# Nanobody substitutions against a STAS/SEC14 domain-containing protein from Chryseolinea soli

Target sequence: MQLFFETDYIIISYDKANQVLVGKWKIAPTSAEFREGMNSLIAAMEHFKTGKILTDTTYLGTIHPNDQRWSATEWKQRATKVGYSKIAIIIPADVFTQMAVEDTINQLESPLLFAYFNNTEDAIDWIK

Starting nanobody, numbered sequentially rather than by an antibody scheme: EVQLVESGGGLVQAGGSLRLSCVASGIKGSLFLVAWYRQPPGNERDWVATIQFGSPQYADSVKGRFTVSRDNAKNTLYLQMNSLEPEDTATYYCWDFFRAIWGQGTLVTVSS

All structures and binding effects here are computed predictions, not laboratory measurements.

## Step 1: F53H, F97L and F98W

Problem: Would F53H in CDR2, with F97L and F98W in CDR3, make the binder better?

Solution: Probably not; the prediction looks worse. Neither version docks convincingly, so contacts cannot explain the difference. The starting design remains the current lead.

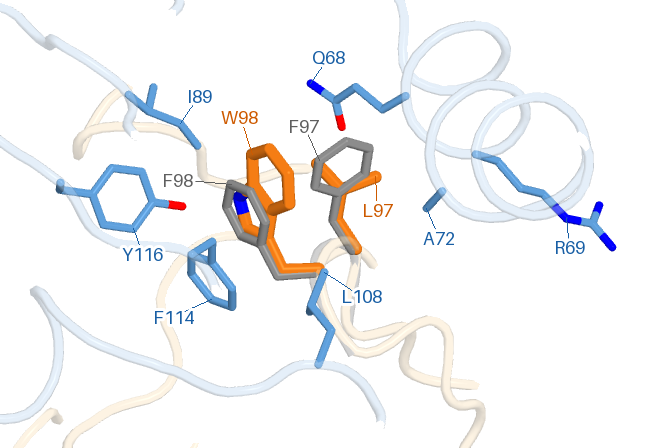
F98W and F97L near target Gln68, Ala72 and Phe114, with old side chains gray, new ones orange and target residues blue. These views use one predicted model apiece and draw its polar contacts as dashes; some don't hold up in repeat predictions, and the text doesn't count them.

## Step 2: F98M

Problem: If F98M alone were adopted, would it be worth keeping for binding purposes?

Solution: Yes, predicted binding improves. A credible pose emerges, with binder Met98 against Phe114 on a target strand. Flexible methionine may fit this hydrophobic surface more easily than a rigid ring. F98M is kept.

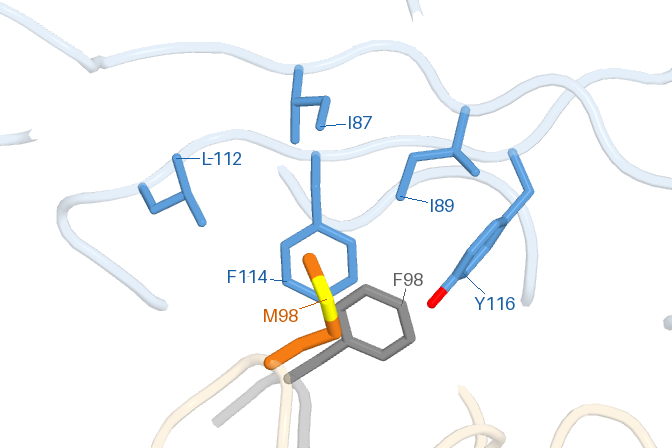
F98M with target Ile89, Phe114 and Tyr116.

## Step 3: F97K

Problem: Would F97K likely compromise the binder's hold on the target?

Solution: Yes, severely in the model. Binder Phe97 rests against Gln68 and Arg69 on a target helix; with lysine, no reliable pose remains. Losing the ring and bringing positive charge near that arginine may both hurt. Phe97 stays.

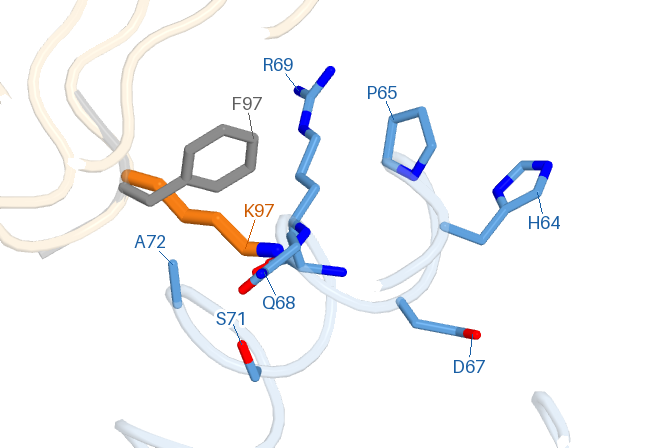
F97K laid onto the earlier pose, near target Gln68 and Arg69.

## Step 4: R99L

Problem: Hypothetically, would R99L in CDR3 make binding worse or better?

Solution: Better, by prediction. Binder Arg99 only grazes the target, whereas leucine packs against target Phe114, a plausible partner for a nonpolar side chain. Binder Phe32, Gln57 and Met98 also gain packing on target Tyr116, Pro65 and Ile89, respectively. R99L joins the current lead.

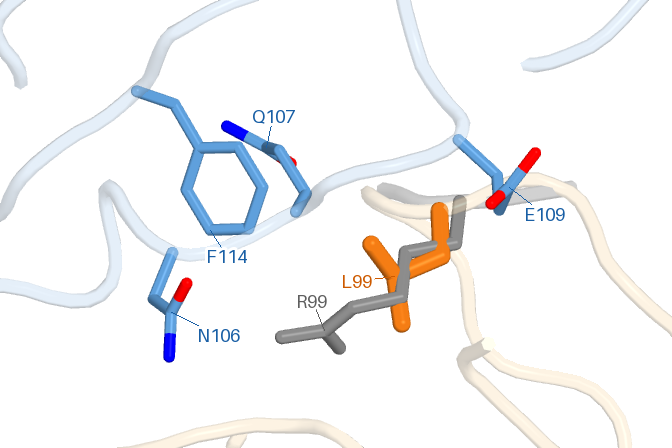
R99L with target Asn106, Glu109 and Phe114.

## Step 5: F97H

Problem: Would F97H make the binder better?

Solution: Probably not; it looks worse in the model. Histidine keeps phenylalanine's packing on target Gln68 and Ala72 and adds hydrogen bonds to Ser71 and the Gln68 backbone, but binder Gln57 leaves target Pro65. The bonds may not compensate for a smaller, more polar ring. F97H is dropped.

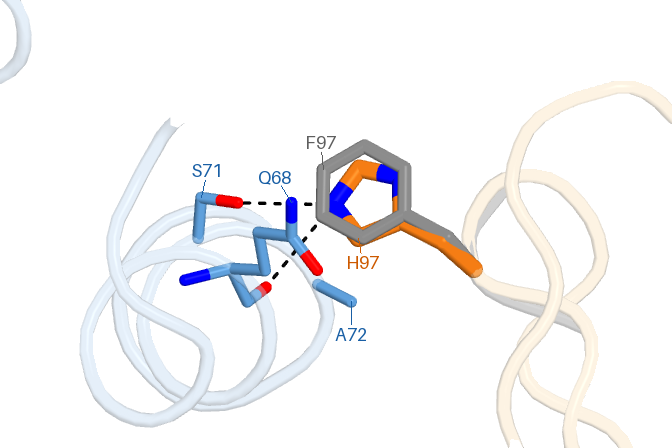
F97H with target Gln68, Ser71 and Ala72.

## Step 6: G29L

Problem: If G29L in CDR1 were adopted, would it be worth keeping?

Solution: No, predicted binding declines sharply. Glycine brushes target Thr104, and leucine merely brushes Asp103. The pose moves, bringing binder Ile27 and Thr50 into contact but separating binder Gln57 from target Pro65. These contacts do not clearly explain the decline. Gly29 stays.

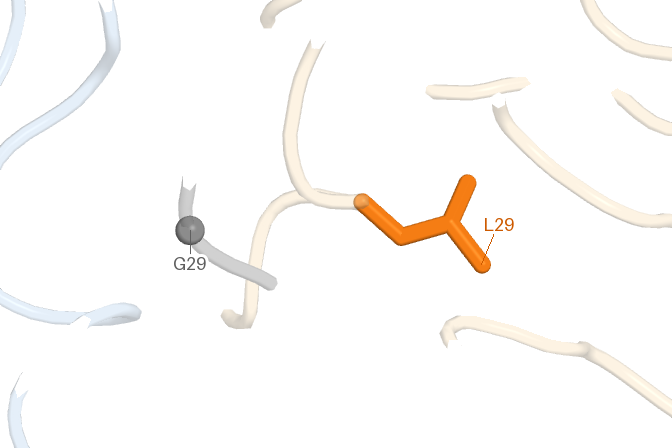
G29L, with the old binder laid onto the new pose and no target residue close enough to draw.

## Step 7: G54R, F97Y and L99F

Problem: Would G54R in CDR2, with F97Y and L99F, likely compromise the hold?

Solution: Yes, the predicted hold is much weaker. Binder Arg54 forms a salt bridge with target Asp94, Tyr97 packs as phenylalanine did, and Phe99 reaches beyond target Phe114 to Asn106 and Ser110. However, binder Gln52 and Gln57 lose their packing on target Thr62 and Pro65. No single substitution can be blamed, and none is kept.

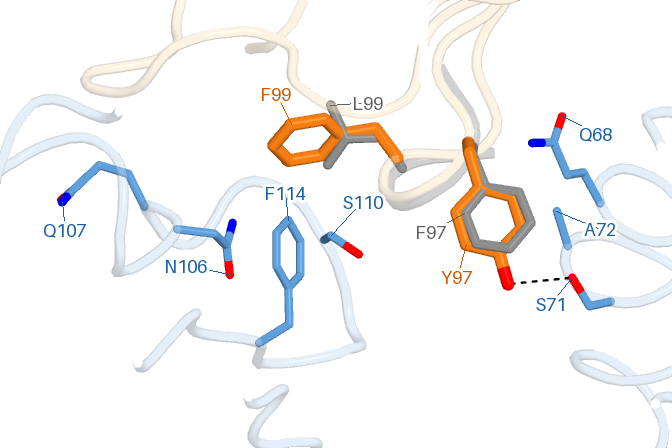
F97Y and L99F with target Gln68, Ala72, Asn106 and Phe114.

## Step 8: F53N, S55R and F97W

Problem: Hypothetically, would F53N and S55R in CDR2, with F97W, make binding worse or better?

Solution: Much better, by prediction. In a shifted pose, binder Asn53 retains packing on target Ile91 and Val95 but loses Tyr116, while Arg55 reaches target Thr62, where serine had no lasting contact. Binder Trp97 keeps phenylalanine's packing and hydrogen-bonds to target Ser71 and the Gln68 backbone. Tryptophan offers histidine's bonds on a larger hydrophobic ring, which may help, though this step cannot apportion credit. All three are carried forward.

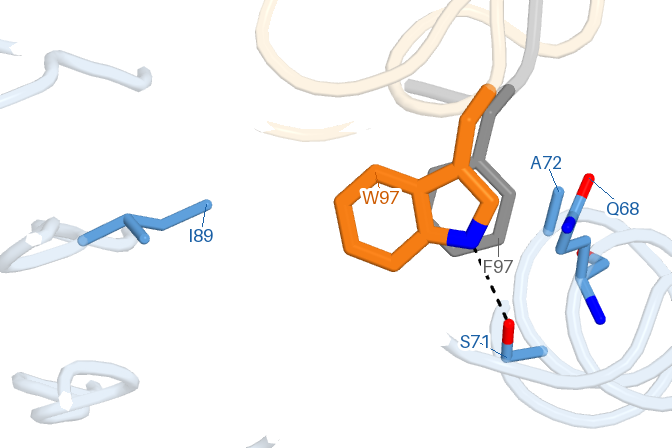
F97W with target Gln68, Ser71, Ala72 and Ile89.

## Step 9: G29D

Problem: Would G29D make the binder better?

Solution: Probably not; the prediction looks far worse. Aspartate presses against target Met99, which glycine only skims, perhaps placing charge in an unwelcoming spot. The pose shifts, and binder Lys28 gains a salt bridge to target Asp103 while binder Arg55 leaves target Thr62. G29D is dropped.

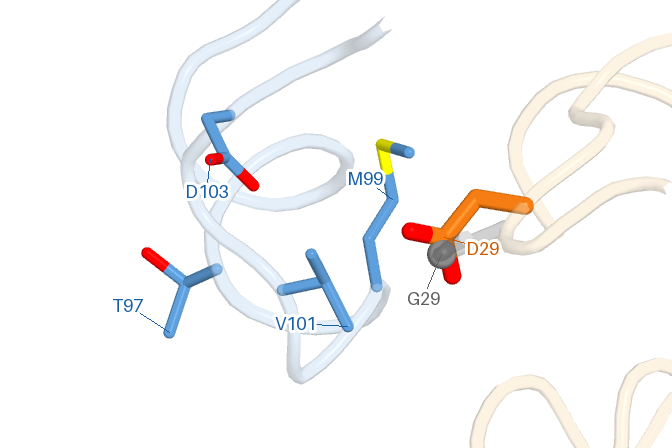
G29D with target Met99 and Asp103.

## Step 10: F32M

Problem: If F32M in CDR1 were adopted, would it be worth keeping?

Solution: Not especially; predicted binding barely changes. Methionine keeps phenylalanine's contact with target Tyr116 and trades Ile91 for Met99. As the pose adjusts, gains and losses elsewhere seem to balance. Phe32 stays.

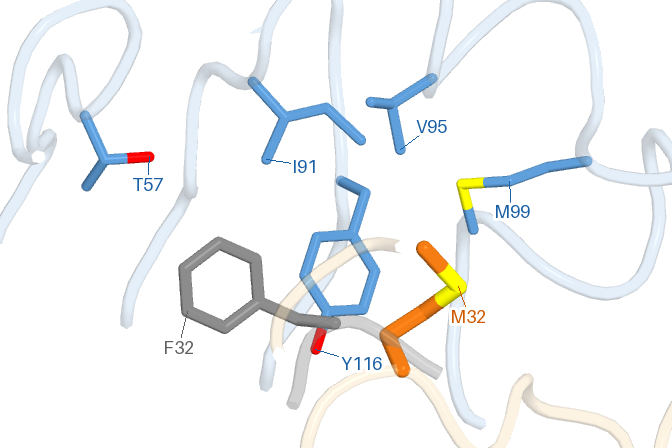
F32M with target Ile91, Met99 and Tyr116.

## Step 11: S30G, Q57E and M98L

Problem: Would S30G in CDR1, Q57E in CDR2 and M98L likely compromise the hold?

Solution: Yes, badly in the model. Binder position 30 hardly touches the target either way. In a shifted pose, binder Glu57 lacks glutamine's hydrogen bonds to target Gln68 and the Ile63 backbone, and binder Leu98 loses the backbone bond to target Lys76 and packing on Ile87. The current lead stands.

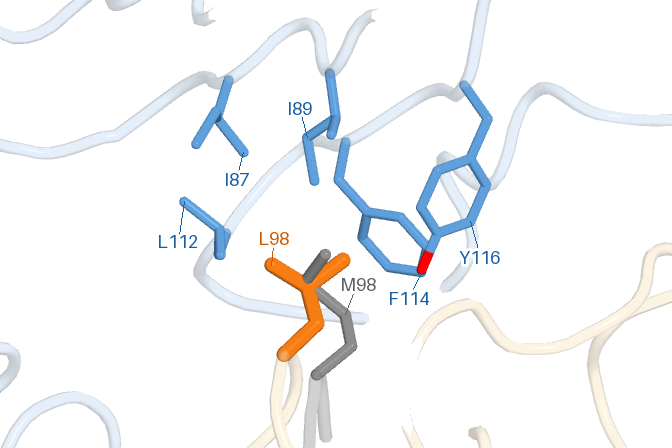
M98L with target Ile87, Ile89, Phe114 and Tyr116.

## Step 12: Q57E

Problem: Hypothetically, would Q57E alone make binding worse or better?

Solution: Worse, by prediction. Glutamate gains a hydrogen bond to target Thr62 but forfeits those to Ile63 and Gln68, probably because it lacks glutamine's donor group. The milder decline suggests that step 11's other substitutions added harm. Gln57 stays.

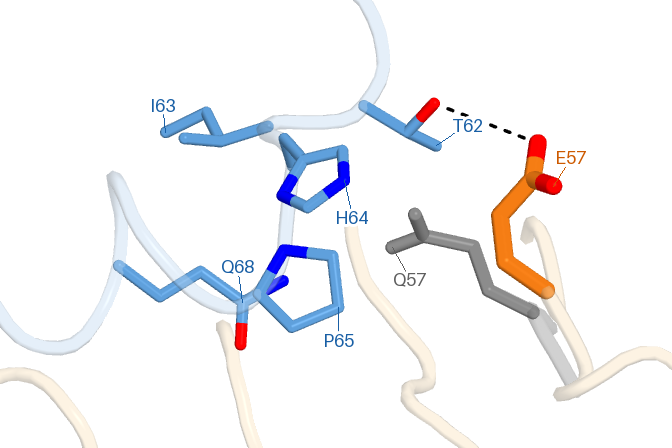
Q57E with target Thr62, Ile63 and Gln68.

## Step 13: L31Y

Problem: Would L31Y in CDR1 make the binder better?

Solution: Probably not; predicted binding looks about the same. Leucine grazes target Met99, whereas tyrosine packs on Met99, Asp103 and Tyr116 and hydrogen-bonds to Asp103. Binder Phe32 and Asn53 meanwhile leave target Ile91 and Val95 for Thr57, so contacts may simply be redistributed. Leu31 stays.

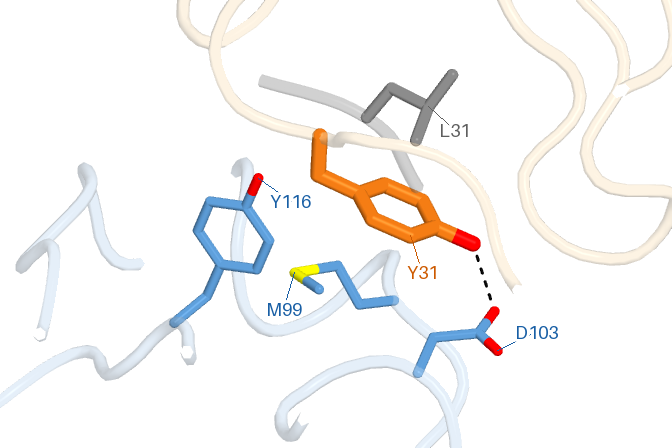
L31Y with target Met99, Asp103 and Tyr116.

## Step 14: G29L

Problem: If G29L were adopted in the current lead, would it be worth keeping?

Solution: Yes, predicted binding improves, unlike in step 6. Glycine skims target Met99, and leucine makes no lasting contact, so it may act by reshaping CDR1. Binder Val2 and Ile27 gain packing on target Leu108 and Phe114, and binder Ser30 hydrogen-bonds to target Tyr116, although binder Phe32 and Asn53 lose some packing. The benefit apparently depends on step 8's substitutions. G29L is kept.

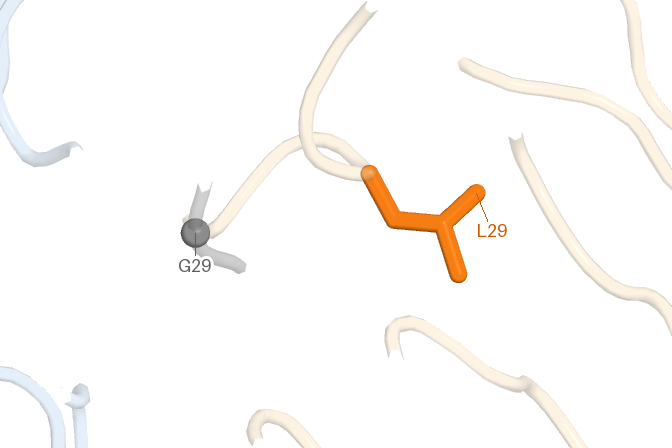
G29L, with the old binder laid onto the new pose and no target residue within drawing range.

## Step 15: L33R

Problem: Would L33R in CDR1 likely compromise the hold?

Solution: Yes, the predicted hold suffers greatly. Binder Leu33 sits against target Gln68; with arginine, the model finds no dependable pose. A long, charged side chain probably cannot fit there. Leu33 stays.

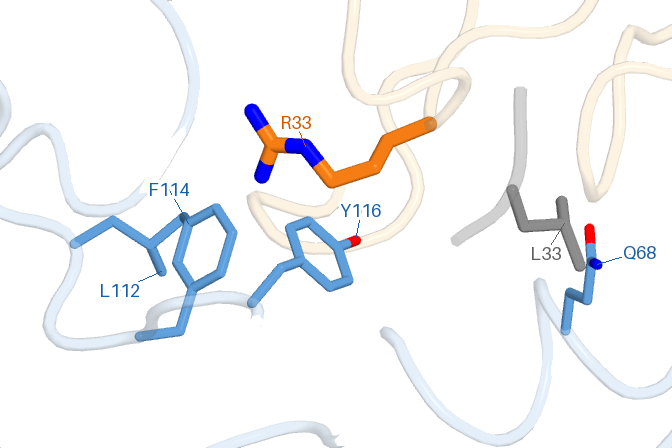
L33R with target Gln68, Phe114 and Tyr116.

## Step 16: W97L

Problem: Hypothetically, would W97L make binding worse or better?

Solution: Far worse, by prediction. Leucine still touches target Ser71 and Ala72 but loses tryptophan's hydrogen bond to Ser71 and its reach to Ile89. Binder Gln57 and Met98 also lose hydrogen bonds, suggesting that the large ring steadies the wider interface. Trp97 stays.

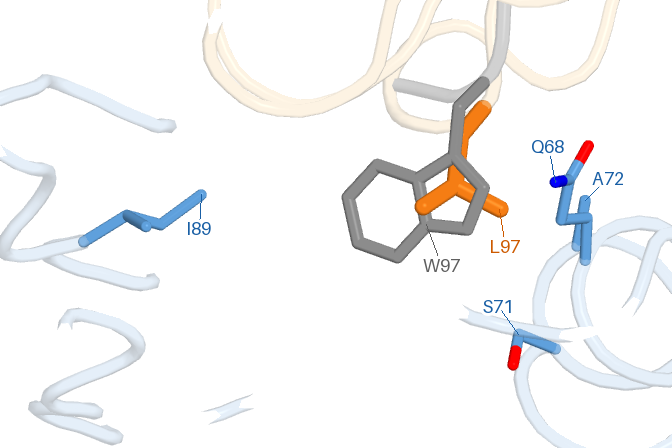
W97L with target Ser71, Ala72 and Ile89.

## Step 17: S30G, N53F and M98F

Problem: Would S30G, N53F and M98F together make the binder better?

Solution: Probably not; the prediction looks much worse. Binder Gly30 loses serine's hydrogen bond to target Tyr116, and binder Phe53 exchanges hydrogen bonds to target Thr57 for hydrophobic packing. Binder Phe98 keeps target Lys76 and Phe114 but trades Tyr116 for Ile87, Ile89 and Leu112. None is adopted.

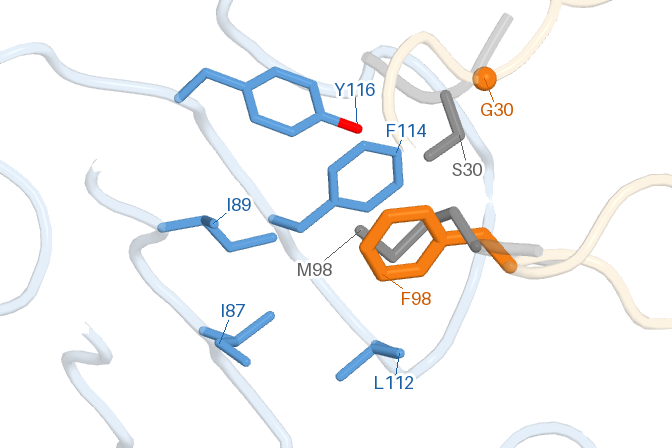
M98F and S30G with target Ile89, Phe114 and Tyr116.

## Step 18: N53F

Problem: If N53F alone were adopted, would it be worth keeping?

Solution: No, predicted binding declines, though less than in step 17. Phenylalanine keeps target Pro92 and adds Ile91 and Val95, but cannot make asparagine's hydrogen bonds to the side chain and backbone of target Thr57. Those bonds seem worth more than the extra packing. Asn53 stays.

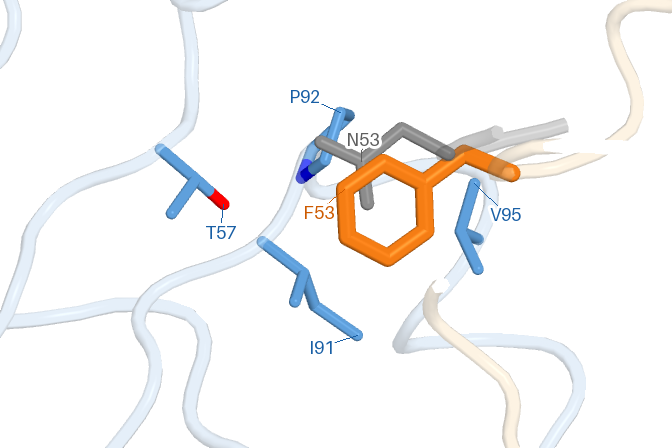
N53F with target Thr57, Ile91, Pro92 and Val95.

## The final design

The best design, from step 14, carries G29L, F53N, S55R, F97W, F98M and R99L. It has a confidently modelled interface and is predicted to bind far better than the start.

Final sequence: EVQLVESGGGLVQAGGSLRLSCVASGIKLSLFLVAWYRQPPGNERDWVATIQNGRPQYADSVKGRFTVSRDNAKNTLYLQMNSLEPEDTATYYCWDWMLAIWGQGTLVTVSS

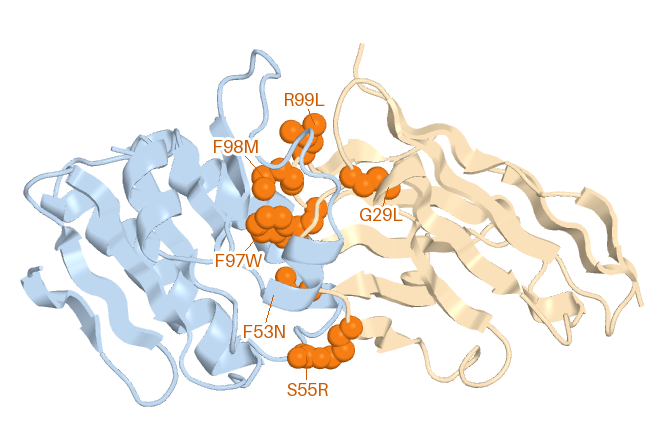
The final complex, with the target pale blue, the binder pale orange and side chains that differ from the start as orange spheres.

## What this target wants from a binder

Along the target helix bearing Gln68, Ser71 and Ala72, the predictions favor a large aromatic that can donate a hydrogen bond, binder Trp97, with nonpolar Leu33 against Gln68. Binder Tyr37, Trp95 and Trp102 cover target Arg69, though they were never varied.

On the target strand bearing Phe114 and Tyr116, they favor nonringed hydrophobic side chains, binder Met98 and Leu99. At the target loop from Thr57 to Ile63, they favor neutral amides that hydrogen-bond to the backbone, binder Asn53 and Gln57. Binder Leu29 appears to help indirectly, and only in the later background, while positions 31 and 32 tolerate the swaps tried.

The predictions discourage charge at binder positions 29, 33, 57 and 97, a smaller residue in place of Trp97, and phenylalanine at 53 or 98. Extra contacts alone do not reliably improve modelled binding, especially when they displace existing hydrogen bonds.